Q: The target is a polymerase beta nucleotidyltransferase domain-containing protein from the unclassified Parcubacteria group.

Target sequence: MNLTKKQLKELEKCFKKEPLVKLAYLFGSQATGDTGPLSDYDFAVYADTNDKKESFYLKCRLNGCITGILHTDKVDVVMLDHSDSPVLKYNAIVDGILLYEQEPYKVQVEPRVMNEYFDYTQNMIRHQLTNLTI

Starting nanobody: EVQLVESGGGVVQPGRSLRLSCAASGFTFQYYDMHWVRQAPGKGLEWIGNINVLDTAAYNPSLKSLVTISRDDSTNTLYLQMNSLRAEDTAIYYCARKGSAIGSGLEGLDSWGKGTLVTVSS

Predicted complex (target, then binder):
Amino acid sequence: MNLTKKQLKELEKCFKKEPLVKLAYLFGSQATGDTGPLSDYDFAVYADTNDKKESFYLKCRLNGCITGILHTDKVDVVMLDHSDSPVLKYNAIVDGILLYEQEPYKVQVEPRVMNEYFDYTQNMIRHQLTNLTI
Amino acid sequence: EVQLVESGGGVVQPGRSLRLSCAASGFTFQYYDMHWVRQAPGKGLEWIGNINVLDTAAYNPSLKSLVTISRDDSTNTLYLQMNSLRAEDTAIYYCARKGSAIGSGLEGLDSWGKGTLVTVSS
């Protein structure tokens, strides 16, 4: 991880000032320390909203705040509330570093992400077994 | 390979204070939430608290006024300060690493030290 404690605390403030943000994770190569300073900064965020426009504008505001702190545009923000990728969401919370949370959202959201992932992988296994019997 | 070595345990009199240390190696200490857990004789594991990568600590509500968790990322060391010790604080104290962001309390602790015994006795 190329981030200082000061940068992590500034990032926490970006999340805290947005009332909709309930969870935030840093994930990908920066969370594992696998790559140098040219790697993307990947954040996964859960916002408590069903409104896709609201989630999108929030994503944009977070991107702006984060890029200002990190001094790079190599930032990706994944909205856990509206992402279509069960694998991406699962990997973000399993391998990620939790930077911000409000109770009780962690205990509510993590099981949903995990269950969605397990349903997806079970369907993929079933499809593979069906194809092999053909 | 991940290693966690607790130290600072021993026999102390009631009312005294004690600081435990946990030396970490084999991983990038500053990237992980670190936890303290204890087990009294004949009892289950009791989560004491944790400290995250932002140096923010959280505690078991029943122990909150008695303990302080801190970390020094420059020396890869986790600390547990315990005050006003009582006989019921007699336990093996473990240092543990949180392996995944999923879960809370005792969930997801993937690496443990062997523990250090604290005996509070007159």

A: Every structure and binding outcome here comes from computation rather than experiment.

Q: Numbering sequentially along each chain, binder I102 in CDR3 rests against target I93, V94, E110 and M114. Does the I102L variant bind more tightly than the starting design, our reference?

A: No, predicted binding is weaker, and the variant has no reliable pose. Leucine is similarly hydrophobic but branches differently, so shape probably matters here.

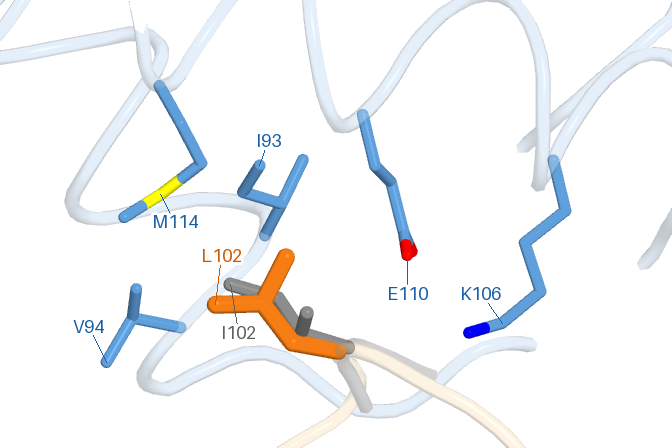
I102L is shown with the old side chain gray, the new one orange, and target I93, V94, K106, E110 and M114 blue. The close-ups each come from a single predicted structure, whose polar contacts are dashed; the text goes by what most predictions agree on, which may be fewer bonds.

Q: Next door, binder A101 touches target Y25, and its backbone hydrogen-bonds to target K106. Is binding enhanced by A101S?

A: No, it is predicted to be diminished. The binder's placement becomes uncertain, perhaps because a hydroxyl is poorly accommodated where a methyl group meets the aromatic ring.

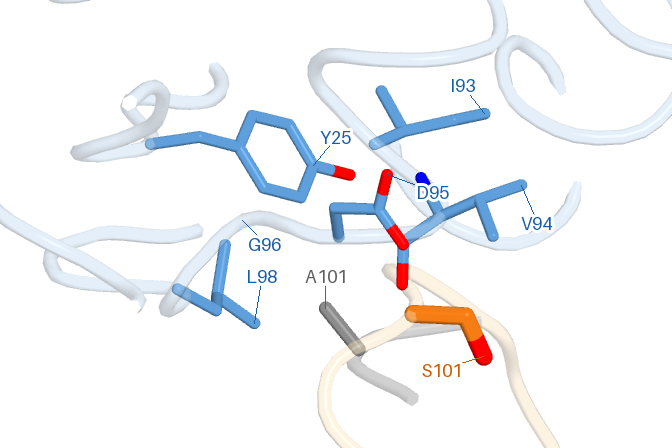
A101S is overlaid on the reference pose beside target Y25, I93, V94, D95, G96 and L98.

Q: In CDR2, L54 lies against target helix residues L8, K9 and E12. What's the binding outcome of L54M?

A: A predicted reduction, with no dependable contacts to inspect. Longer, more flexible methionine may fit this helix less neatly than leucine.

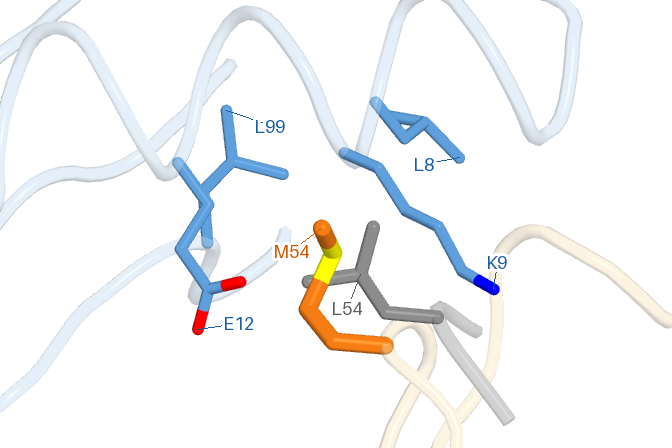
L54M is shown with target L8, K9, E12 and L99.

Q: Back at binder I102, which meets target I93, V94, E110 and M114, could I102K give a tighter hold?

A: No, a looser hold is expected, and no clear pose emerges. Lysine could in principle pair with target E110, but placing a charge on this largely hydrophobic patch probably costs too much.

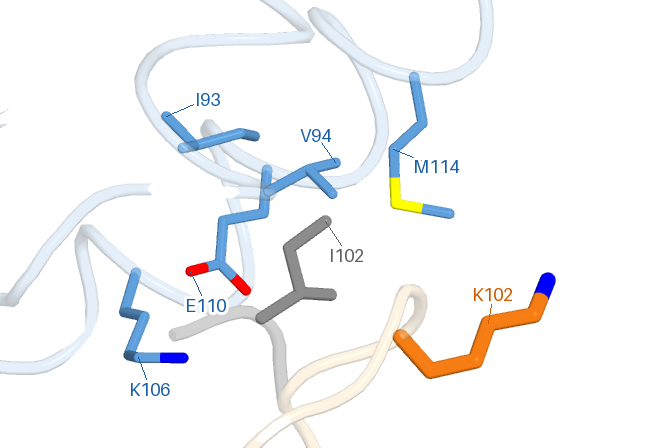
I102K is overlaid on the reference pose among target I93, V94, K106, E110 and M114.

Q: The backbone of CDR3 residue G103 hydrogen-bonds to target K106 and E110. Does G103Y bind more tightly than the reference?

A: No, modelled binding is weaker. The geometry is unresolved, but a bulky ring could crowd the target or disfavor a backbone shape that glycine allows.

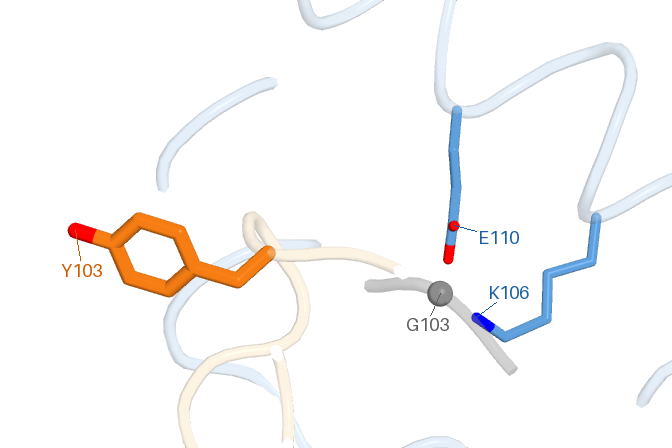
G103Y is placed on the reference pose near target K106 and E110.

Q: Is binding enhanced by A101Y, which replaces the binder's methyl group beside target Y25 with an aromatic side chain?

A: No, it is diminished in the prediction, which settles on no trustworthy arrangement. Together with the serine result, this suggests a tight space suited to something small and nonpolar.

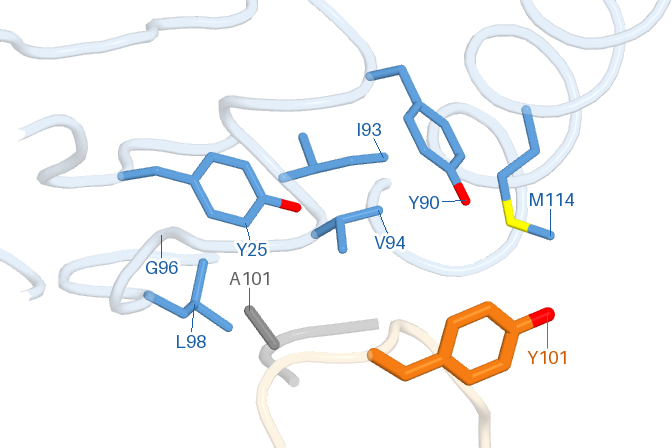
A101Y is superimposed on the reference pose, with target residues including Y25, Y90, I93 and L98.

Q: A58 in CDR2 makes no consistent contact with the target. What's the binding outcome of A58K?

A: A predicted improvement. The lysine forms a salt bridge with E101 on a target strand, apparently spanning a gap that alanine cannot. This variant becomes the reference.

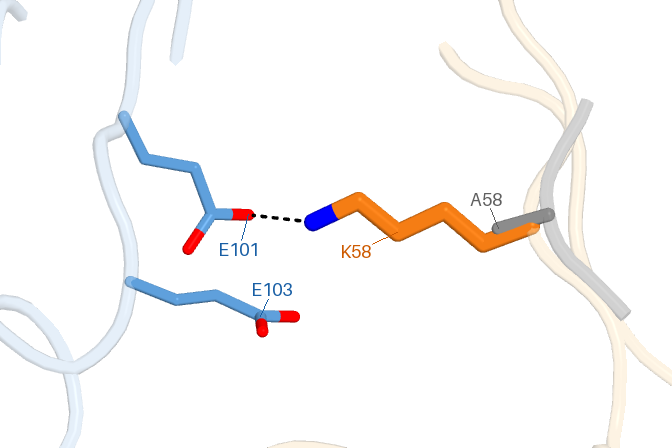
A58K is shown with target E101 and E103.

Q: Binder I102 still sits against target I93, V94, E110 and M114. Could I102Y tighten the hold?

A: Yes, the computed hold is tighter. Tyrosine lies against target I93, E110 and M114, and its backbone hydrogen-bonds to the backbone of I93. A flat, uncharged ring may cover this patch and position the loop better than isoleucine, leucine or lysine. The reference now carries A58K and I102Y.

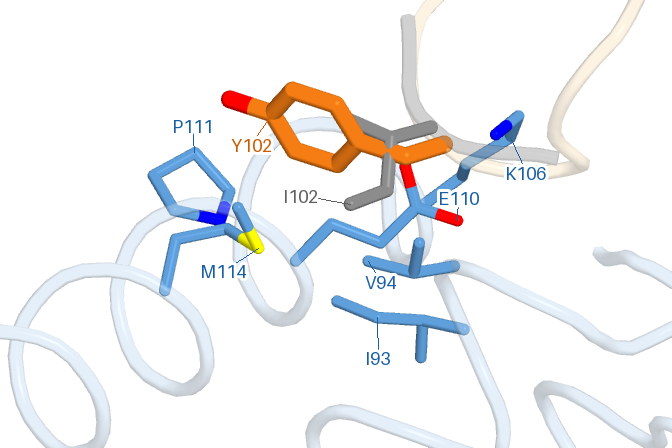
I102Y is shown among target I93, V94, K106, E110, P111 and M114.

Q: G99 in CDR3 only grazes target V94. Does G99R bind more tightly than this reference?

A: No, it is predicted to bind more weakly. Arginine also just brushes V94. Elsewhere, binder Y31 gains contact with target I97, and binder S100 gains a hydrogen bond to the backbone of target I93. These contacts don't explain the decline.

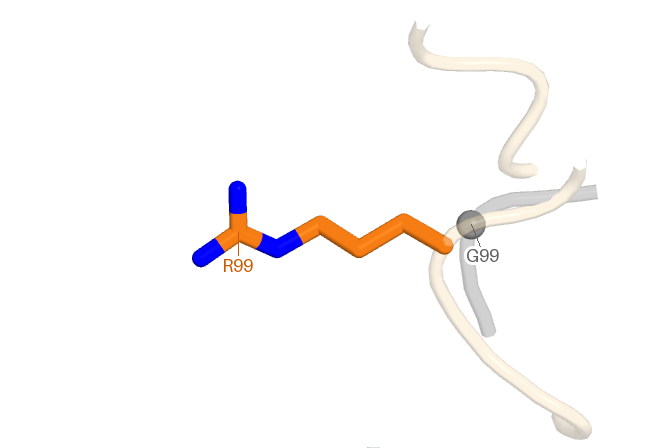
G99R is shown with no target residue close enough to draw.

Q: Y31 in CDR1 leans on target M1 and hydrogen-bonds to its backbone. Is binding enhanced by Y31L?

A: No, predicted binding is essentially unaltered. Leucine keeps the contact with M1 without the hydrogen bond, suggesting that this bond to the tip of the target chain adds little. The reference keeps tyrosine.

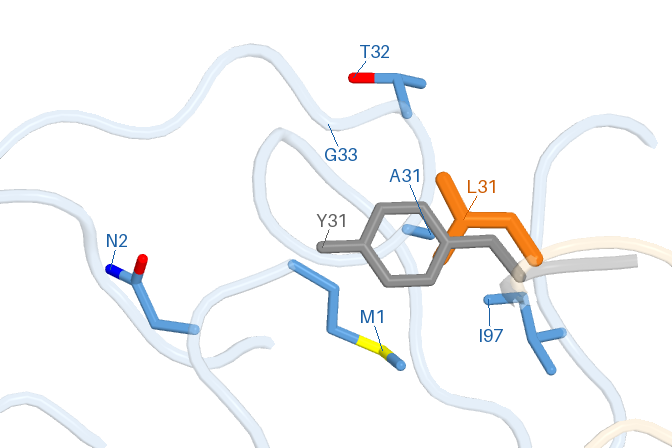
Binder mutation Y31L is shown with target M1, N2, A31, T32, G33 and I97.

Q: Binder Y102 covers target I93, E110 and M114, with its backbone bonded to I93. What's the outcome of Y102R?

A: A large reduction in predicted binding, leaving no credible pose. As with lysine, the likely problem is a positive charge on a mostly nonpolar surface, here compounded by losing the ring.

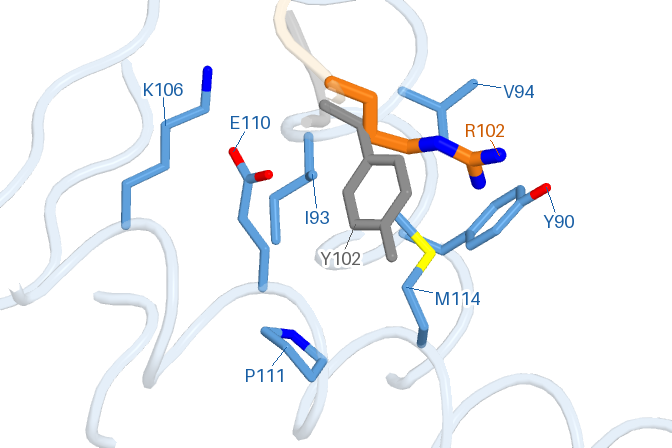
Y102R is shown with target residues including I93, V94, E110 and M114.

Q: Could A101M, at the binder alanine that contacts target Y25 and K106, give a tighter hold?

A: No, the modelled hold is far looser, and the binder cannot be placed with confidence. Methionine is nonpolar, so size is the likelier obstacle. Serine, tyrosine and methionine are all larger than alanine, and all fare worse.

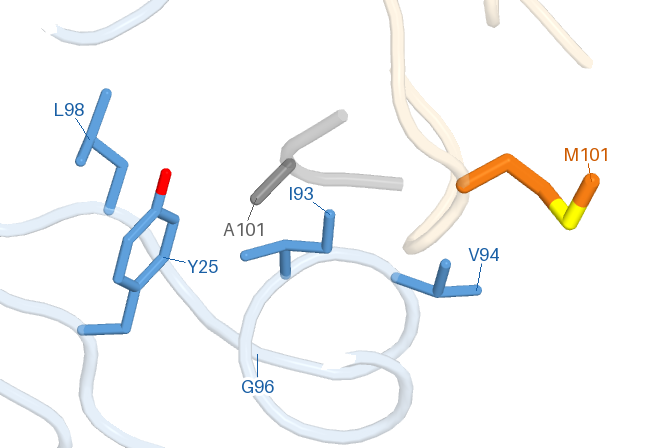
A101M is overlaid on the reference pose beside target Y25, I93, V94, G96 and L98.

Q: In the reference, binder L54 nestles among target L8, K9, E12 and L99. Does L54E bind more tightly?

A: No, binding is expected to be far weaker, with no well-defined pose. Glutamate would put a negative charge beside the target's leucines and E12, which K9 probably cannot offset. Given the methionine result, both leucine's shape and its hydrophobicity seem to count.

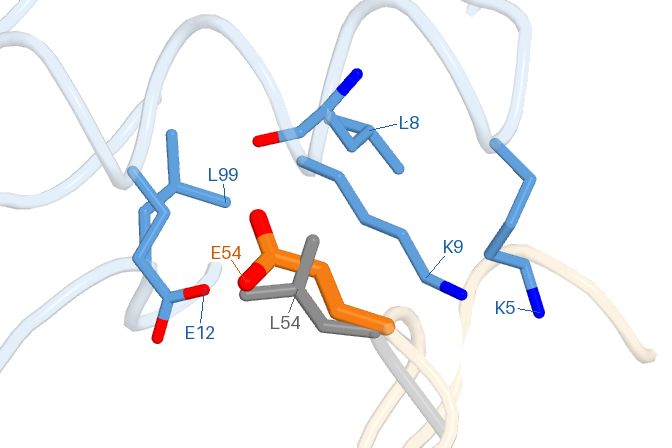
L54E is placed on the reference pose near target K5, L8, K9, E12 and L99.

Q: Q30 in CDR1 has no lasting contact with the target. Is binding enhanced by Q30I?

A: Yes, it is predicted to be enhanced. Isoleucine only skims target L3, K5 and L8, but neighboring binder Y31 gains contacts with target L3, L8 and I97. The benefit may therefore be indirect, through better seating of that tyrosine. Q30I joins the reference.

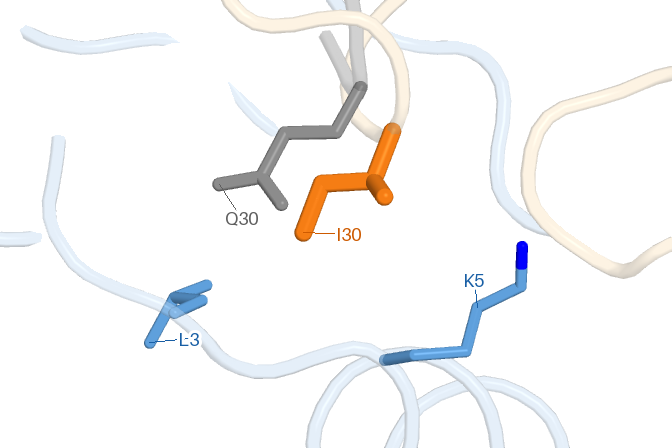
Q30I is shown with target L3 and K5.

Q: Binder Y31 now hydrogen-bonds to the backbone of target L3, besides touching L3, L8 and I97. What's the binding outcome of Y31F?

A: A predicted reduction. Phenylalanine keeps the nonpolar contacts and also touches target M1, but lacks the hydroxyl for the hydrogen bond. Since Y31L makes little difference before Q30I, the hydroxyl seems to matter once it reaches target L3.

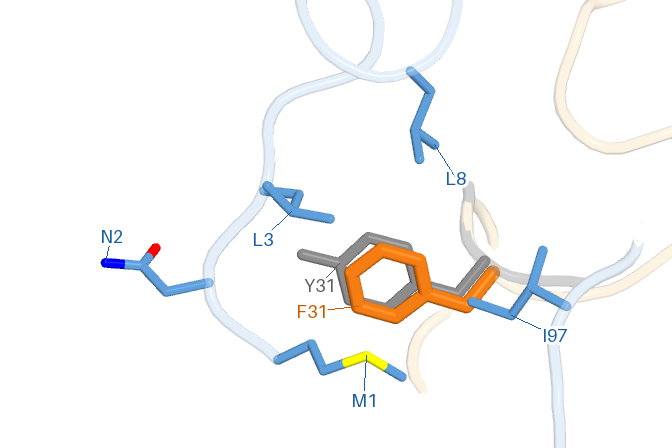
Y31F is shown with target M1, N2, L3, L8 and I97.

Q: Which variant is best overall?

A: The one carrying the mutations Q30I, A58K and I102Y. Its predicted binding is far better than the starting design's, and its interface is modelled with confidence.

Its sequence is: EVQLVESGGGVVQPGRSLRLSCAASGFTFIYYDMHWVRQAPGKGLEWIGNINVLDTAKYNPSLKSLVTISRDDSTNTLYLQMNSLRAEDTAIYYCARKGSAYGSGLEGLDSWGKGTLVTVSS

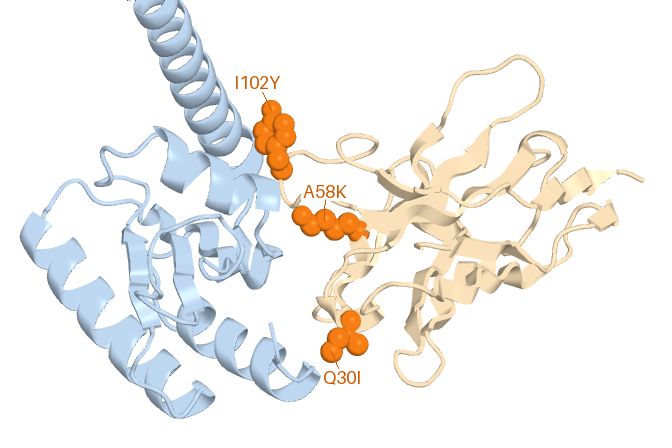
The whole final complex shows the target in pale blue and the binder in pale orange, with the Q30I, A58K and I102Y side chains as orange spheres.

Q: What does this target want from a binder?

A: In CDR3, the predictions favor tyrosine at 102, over target I93, V94, E110 and M114. Its neighbors are best kept small, with A101 against target Y25 and G103 bonding through its backbone to target K106 and E110.

In CDR2, they favor leucine at 54, against the target's first helix and L99, and lysine at 58 to pair with target E101. Binder D55 and framework D73 also form salt bridges with target K5, though no variant tests them. In CDR1, they favor isoleucine at 30 alongside tyrosine at 31, whose ring meets target L3, L8 and I97 while its hydroxyl reaches the backbone of L3.

The predictions argue against arginine at binder position 99, larger side chains at 101 or 103, positive charge at 102 and negative charge at 54. Even conservative swaps, such as leucine at 102, methionine at 54 or phenylalanine at 31, lower predicted binding.